The target was large ribosomal subunit protein bL17.

Target sequence: MNAVKKARKFGRERNQRRAFLRSLAVSLIARGKIKTTLARAKELRPVAERLVTRAKRSENPVLAHRDARRFLPKEAAAKLVKEIAPRYGTRNGGYTRIIKLNRRSGDASRMAFIEFV

Starting nanobody (VHH) binder, with both chains numbered sequentially: QVQLVESGGGLVQPGGSLRLSCAASGFSFETSYNIYMGWFRQAPGQGLEAVAAIDLFLGDTYYADSVKGRFTISRDNSKNTLYLQMNSLRAEDTAVYYCAAIEYEGYGSSRSRTYWGQGTLVTVSS

Structure prediction before any mutation:
Amino acid sequence: MNAVKKARKFGRERNQRRAFLRSLAVSLIARGKIKTTLARAKELRPVAERLVTRAKRSENPVLAHRDARRFLPKEAAAKLVKEIAPRYGTRNGGYTRIIKLNRRSGDASRMAFIEFV
Amino acid sequence: QVQLVESGGGLVQPGGSLRLSCAASGFSFETSYNIYMGWFRQAPGQGLEAVAAIDLFLGDTYYADSVKGRFTISRDNSKNTLYLQMNSLRAEDTAVYYCAAIEYEGYGSSRSRTYWGQGTLVTVSS
Repeated sequence: MNAVKKARKFGRERNQRRAFLRSLAVSLIARGKIKTTLARAKELRPVAERLVTRAKRSENPVLAHRDARRFLPKEAAAKLVKEIAPRYGTRNGGYTRIIKLNRRSGDASRMAFIEFV
Repeated sequence: QVQLVESGGGLVQPGGSLRLSCAASGFSFETSYNIYMGWFRQAPGQGLEAVAAIDLFLGDTYYADSVKGRFTISRDNSKNTLYLQMNSLRAEDTAVYYCAAIEYEGYGSSRSRTYWGQGTLVTVSS
């Protein structure tokens, strides 16, 4: 059973990035638009887009909510499935936009908004 | 029921290449939120070593230092299949290679369940 232990430890080492992106996604879902660094917005966009796509593909909202709860807390999962995803019925992708803010130094601290369109 | 079936192992000369496949059933790569998949190997007389892994939802990858730059993990969501491209193979890469899926329980849980394939033998020798 050493393999089972090593497999679980491996997954645990990756959990910090997962928790970070989950927190950003929850904020975006709750507010519709958030301010963060450009780097973080670029990391969040594919996650947010994938969440919308998966919620859209389900024709059963009970199952879509249950599946989304595997990544999101209850309120965020409900808002994603019941409010956000339905906006994009026939649209395939392009559910978010990143708006770069004016920068004073042009480095990695550049800020941006990310929002659902 | 989750099942993982590896294929693609065999005998190859040093410096050669192989591509391992792991066909998964019982869950979908495209709709999974909390599954990591990976390749593990066990060489004769050695313990099990994690080789490479991917988060099926986030896309993050991990590689053991011993294989970085030589091995590439990938997947094809439409075929529900995980791959390991192994290039520049060396004698020390000889092992039984196992595909694994690590499924975490819901939001905030550290509890997980691991599913294993039966393994595929890779032999690197002249």

All structures and binding outcomes described here were computed, not measured.

In the first trial, the model suggested that S32Y+Y33T left affinity about where it was. In the binder's CDR1, Y33 had rested against target R54, D67, R70 and F71, and the smaller threonine kept only R54 of these. The new Y32 picked up target R70, perhaps compensating in part, and both positions kept their backbone hydrogen bonds as the pose shifted. The starting sequence remained the working design.

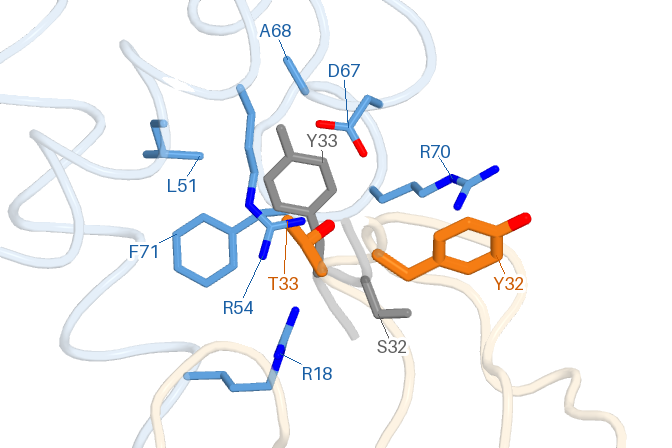
S32Y+Y33T is shown near target R18, R54, D67, R70 and F71, with old side chains gray, new ones orange and target residues blue. Only one of the repeated predictions is pictured each time, with dashes for its possible hydrogen bonds; the text counts only contacts that most of the models share.

When L58I+G108L was modeled, the complex was stabilized. In CDR3, glycine had only grazed target R22, whereas leucine lay against target N15. In CDR2, isoleucine kept target L21 and F71 but gave up R18 and V47. The binder also shifted, its Y36 gaining a hydrogen bond to the backbone of target F10 and its D55 a salt bridge to target R14. Neither replacement could be credited alone, and both entered the working design.

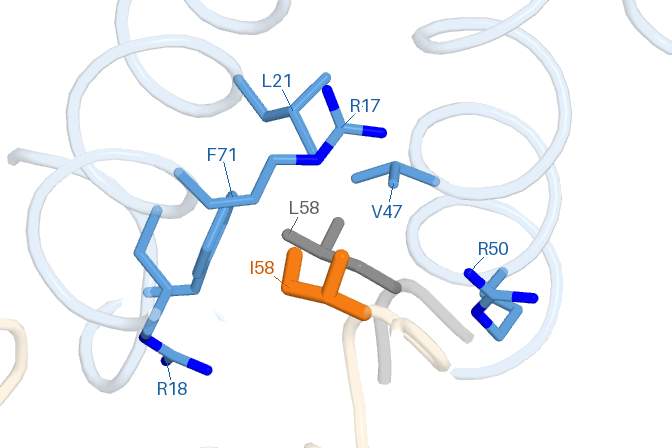
L58I is shown among target R18, L21, V47 and F71.

The bottom line on A53K+F57R was far poorer predicted binding, and the pair was dropped. Binder A53 had sat against target F10, and binder F57 among target V47, R50, L51, R54 and F71. The variant could not be placed reliably. Long, positive side chains probably suited neither these hydrophobic contacts nor the arginines around them.

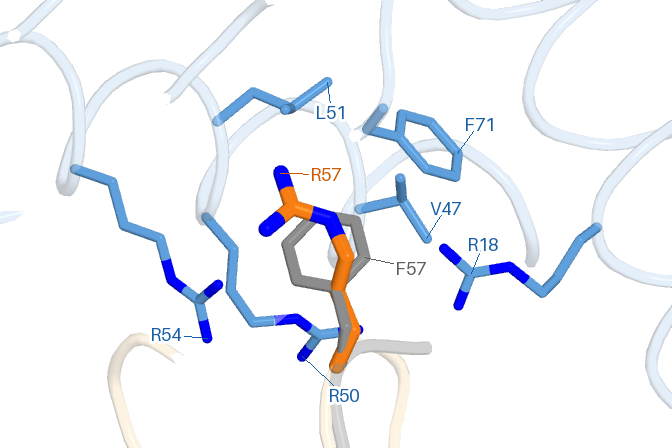
F57R is laid onto the earlier pose beside target V47, R50, L51, R54 and F71.

For the Y107F+R113N variant, predicted affinity held steady, so the working design was unchanged. Removing the hydroxyl of binder Y107 cost a hydrogen bond to the backbone of target A19, but phenylalanine lay against that residue and stayed on target R18, R22 and F71. Binder position 113 had no lasting contact with the target in either form.

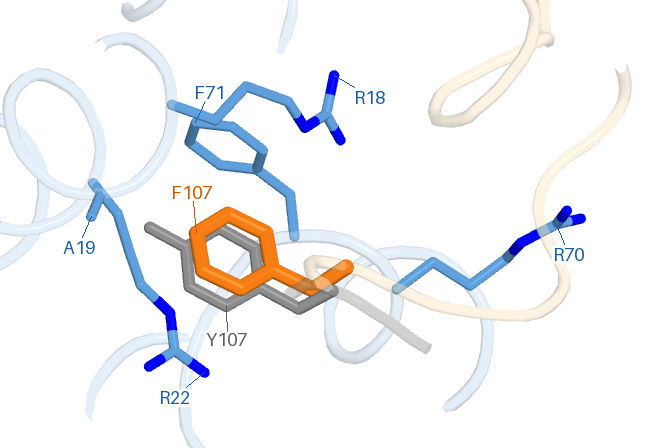
Y107F is shown with target R18, A19, R22 and F71.

The model suggested that Y62S lowered affinity, and it was not kept. Binder Y62 had covered target F10, E13 and R14, while serine hardly reached F10. The hydrogen bond from binder Y36 to the target backbone also disappeared. Losing the broad ring probably left this stretch of target helix poorly covered.

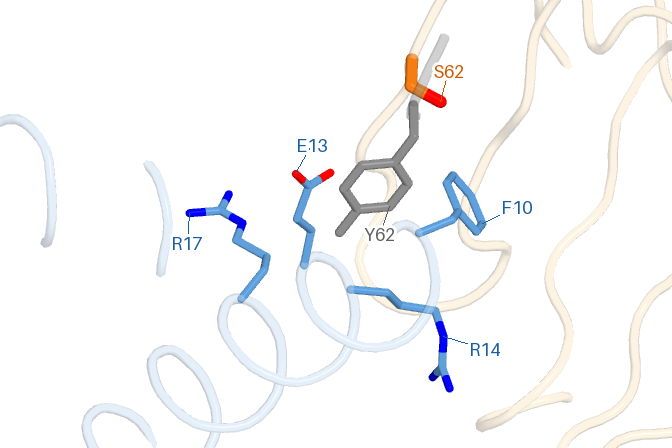
Y62S is shown beside target F10, E13, R14 and R17.

When A53I was modeled, the complex was strongly destabilized, and the working design kept its alanine. That methyl group had touched target F10, and with isoleucine no dependable pose emerged. Since isoleucine is also hydrophobic, the likely problem was a lack of room for a larger, branched side chain.

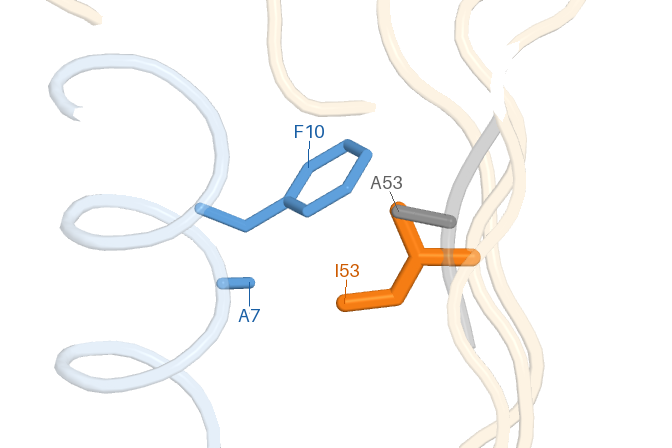
A53I is shown near target A7 and F10.

For Y107F alone, the verdict was improved predicted binding, and it joined the working design. The ring again traded a hydrogen bond to target A19 for packing against it, while retaining target R18, R22 and F71. A less polar ring may have fitted better against these nonpolar groups and arginine stems. The comparison with the fourth trial implied that R113N had canceled the gain there, for reasons the contacts did not reveal.

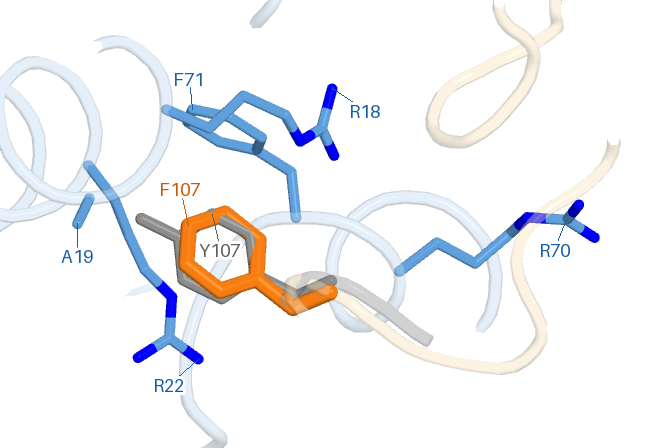
Y107F is shown amid target R18, A19, R22, R70 and F71.

For the Y33H+F107D variant, predicted affinity declined sharply, and neither replacement was kept. Histidine made hydrogen bonds to target R54 and D67, and aspartate formed salt bridges with target R18 and R22. Yet both positions lost their hold on target F71, and aspartate also left target A19. The new polar contacts apparently could not make up for the lost aromatic packing, though the trial did not separate the two replacements.

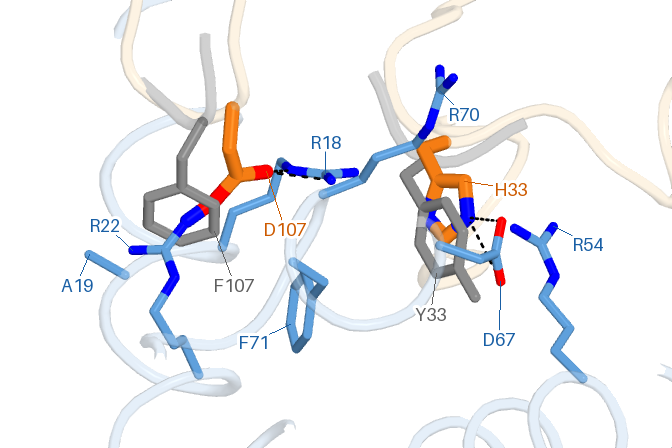
Y33H+F107D is shown with target R18, R22, R54, D67 and F71.

According to the model, S32Q left affinity essentially unchanged, so serine stayed. Both residues bonded to target R54 through the backbone, and the longer glutamine added no contact. A backbone interaction often tolerates different side chains, which would explain the result.

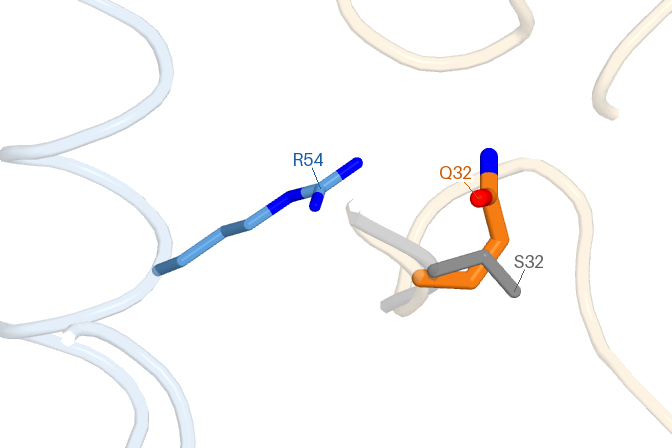
S32Q is shown next to target R54.

When Y62L was modeled, the complex became less stable, and the replacement was discarded. Leucine kept the tyrosine's contacts with target F10 and E13 but missed R14, and binder Y36 again lost its hydrogen bond to the target backbone. Together with Y62S, this suggested that the position needed the reach or flat shape of tyrosine, and that hydrophobicity was not enough.

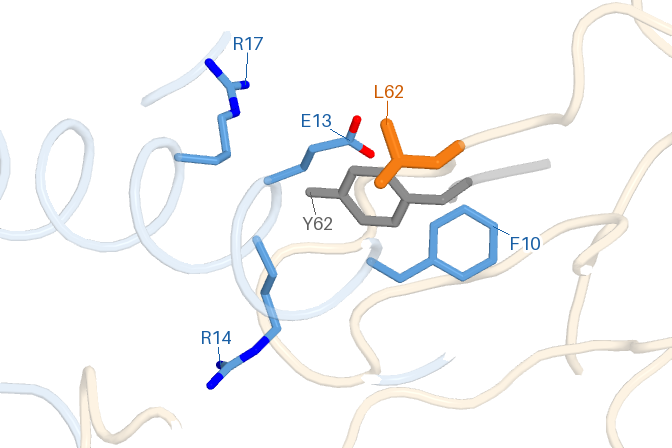
Y62L is shown with target F10, E13, R14 and R17.

The bottom line on Y36L+F107Y was little change in predicted binding, and the working design stood. Binder L36 stayed on target R14 but lost the tyrosine's packing and hydrogen bond at target F10. Binder Y107 lacked the phenylalanine's contact with target A19. Because F107Y undid an earlier gain, the even result hinted that Y36L had made up the difference.

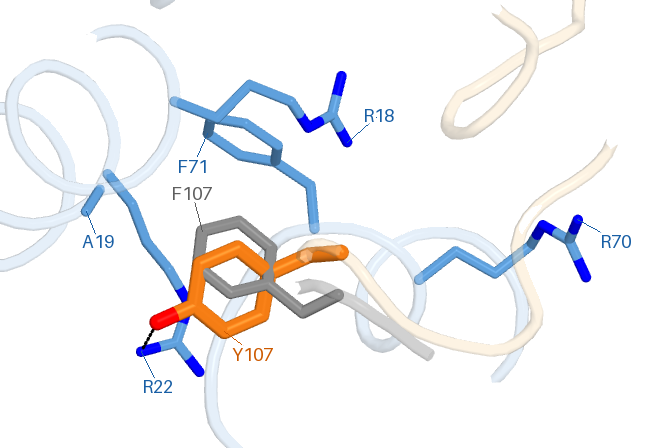
F107Y is shown near target R18, A19, R22 and F71.

For the I35V+Y104R variant, computed affinity declined, and the pair was set aside. Binder position 35 made no consistent target contact before or after. Binder Y104 had leaned on target R14, whereas arginine hydrogen-bonded to target N15 and the G11 backbone but brought its positive charge close to target R18. Repulsion may have outweighed those bonds, although I35V could also have acted within the binder.

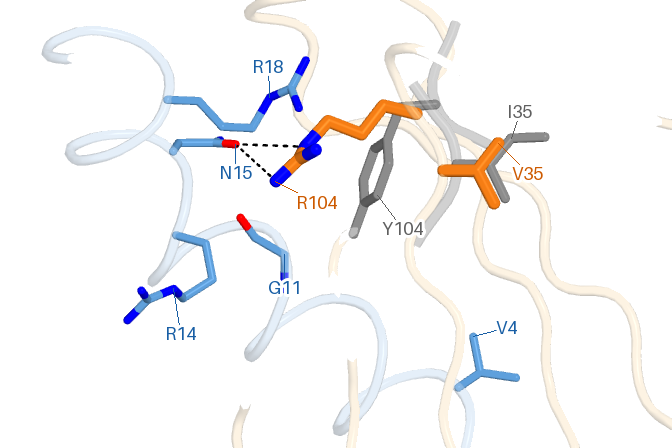
I35V+Y104R is shown with target G11, R14, N15 and R18.

The model suggested that E30Y left affinity lower than before, so glutamate was retained. The backbone hydrogen bond to target R54 survived, but the neutral tyrosine could not form the salt bridge to target R57. Binder N34 also lost its hydrogen bond to the backbone of target R70. The negative charge therefore appeared to be useful here.

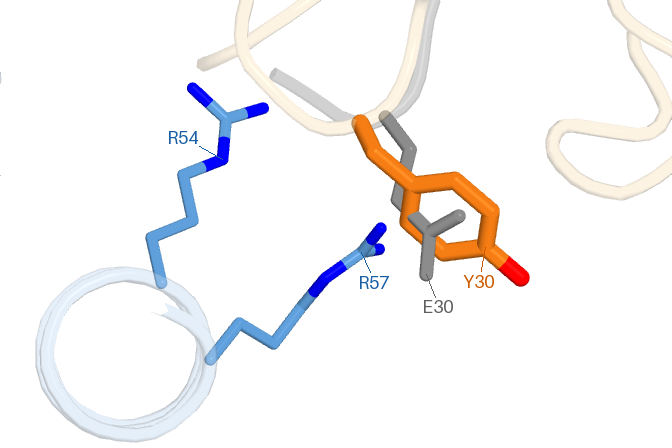
E30Y is shown beside target R54 and R57.

When N34D+F107Y was modeled, the complex was destabilized, and the pair was not adopted. Binder N34 had hydrogen-bonded to target R18 and R70, and aspartate formed salt bridges with both and with target R14. Meanwhile binder Y107 lost contact with target A19, and framework residues F40 and A50 came away from target A7. The return to tyrosine could have explained the decline, leaving the value of N34D uncertain.

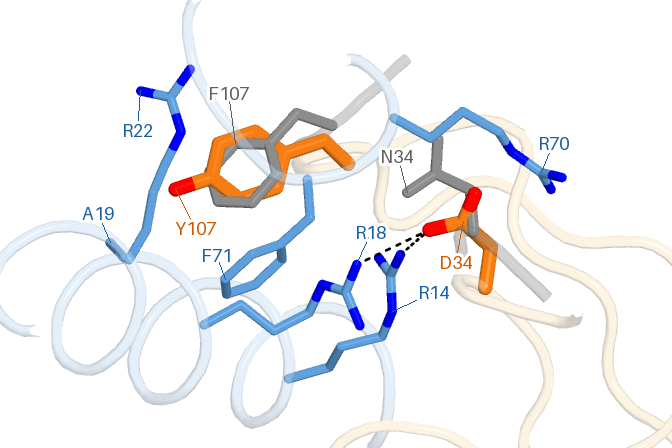
N34D+F107Y is shown among target R14, R18, A19, R22, R70 and F71.

For N34E+F57Y, the prediction was much poorer binding, and the working design stayed as it was. No trustworthy pose was found, so new contacts could not be read. A hydroxyl may have been hard to accommodate where binder F57 met target V47, L51 and F71. Alternatively, glutamate may have been too long for the place binder N34 held by target R18 and R70.

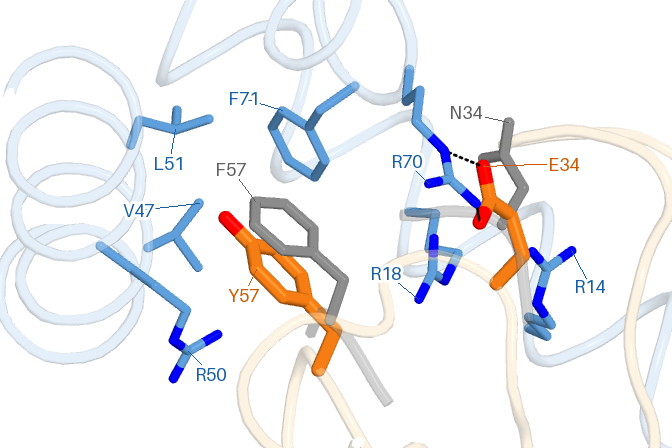
N34E+F57Y is laid onto the earlier pose near target R18, V47, L51, R70 and F71.

For the N34D+Y36L variant, predicted affinity improved, and both replacements entered the working design. Aspartate exchanged the asparagine's hydrogen bonds for salt bridges with target R18 and R70, a plausible benefit on such a positive surface. Leucine gave up target F10 but stayed on R14, and binder Y33 gained a hydrogen bond to target D67. Each replacement had earlier been paired with F107Y, which may have masked a benefit, but their separate shares here remained unknown.

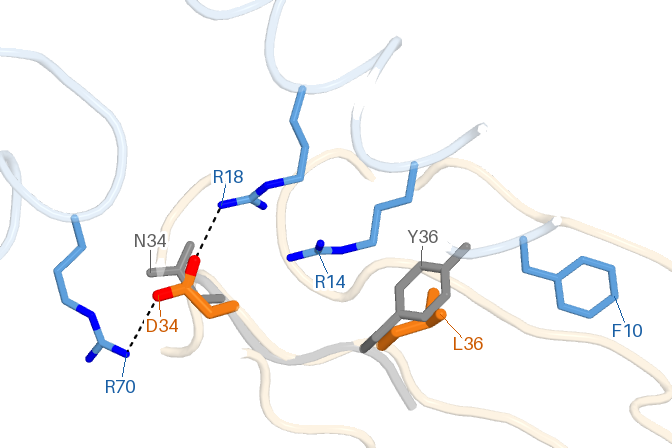
N34D+Y36L is shown with target F10, R14, R18 and R70.

The model suggested that D55Q+Y62L left affinity far lower, and both were rejected. Binder D55 had formed salt bridges with target R14 and R18, while neutral glutamine only brushed R18. Binder L62 kept target F10 but lost E13 and R14, and the pose moved. Y62L had already been unfavorable alone, and removing the charge probably deepened the loss.

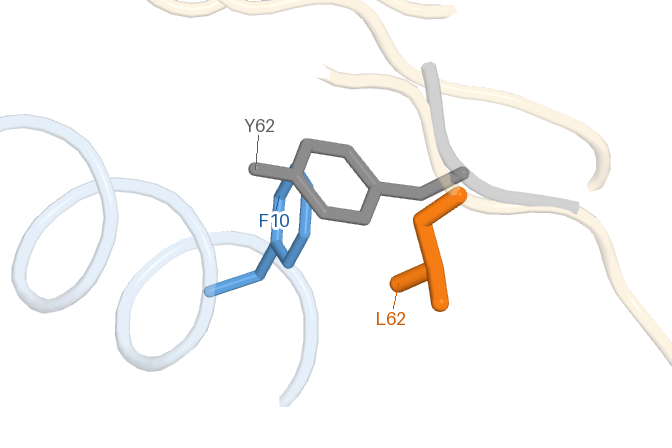
Y62L is shown beside target F10, with the old binder laid onto the new pose.

When L36Q+F57K was modeled, the complex was severely destabilized, and the pair was not carried forward. The variant had no reliable placement on the target. Binder L36 had rested on target R14, and binder F57 in the patch around target V47, L51 and F71. Lysine would have removed the ring and put a positive charge near target R50 and R54, a likely penalty, though the polar glutamine may have contributed.

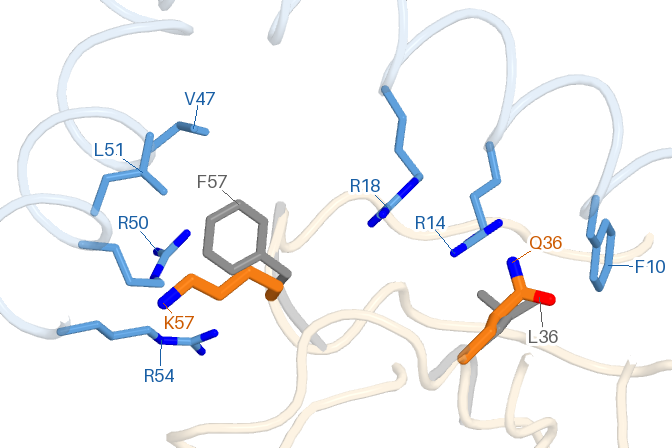
L36Q+F57K is laid onto the earlier pose with target F10, R14, V47, R50, L51 and R54.

The best design overall carried N34D+Y36L+L58I+Y107F+G108L. It was predicted to bind far better than the starting nanobody, and its interface was modeled with confidence.

Final sequence: QVQLVESGGGLVQPGGSLRLSCAASGFSFETSYDILMGWFRQAPGQGLEAVAAIDLFIGDTYYADSVKGRFTISRDNSKNTLYLQMNSLRAEDTAVYYCAAIEYEGFLSSRSRTYWGQGTLVTVSS

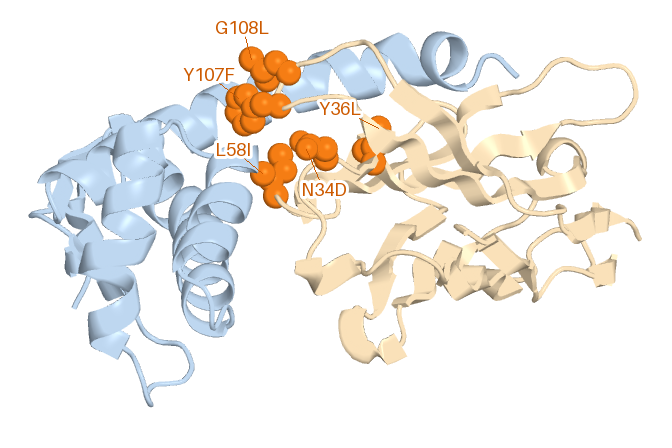
The whole final complex is shown with the target pale blue, the binder pale orange and the side chains that differ from the start as orange spheres.

Against this target, the predictions favored acidic side chains facing the arginines and nonpolar ones covering the patches between them. Binder E30 paired with target R57, binder D34 with target R18 and R70, binder D55 with target R14 and R18, and binder D60 with target R17. The binder's aromatic Y33, F57 and F107 gathered around target F71, joined by binder I58, and phenylalanine was preferred to tyrosine at 107. Target F10 was best served by a small alanine at binder position 53 and a tyrosine at 62. Leucines at binder positions 36 and 108 met target R14 and N15, respectively, although each arrived with another replacement. Binder position 32, which bonded through its backbone, was tolerant.

The predictions argued against adding bulk at binder position 53, shrinking 62, removing the acids at 30 or 55, and placing positive charge beside the target's arginines. Every variant that replaced binder F57 fared far worse, though none changed it alone. New salt bridges did not guarantee better predicted binding, and they accompanied a gain only when the aromatic packing around target F71 was preserved.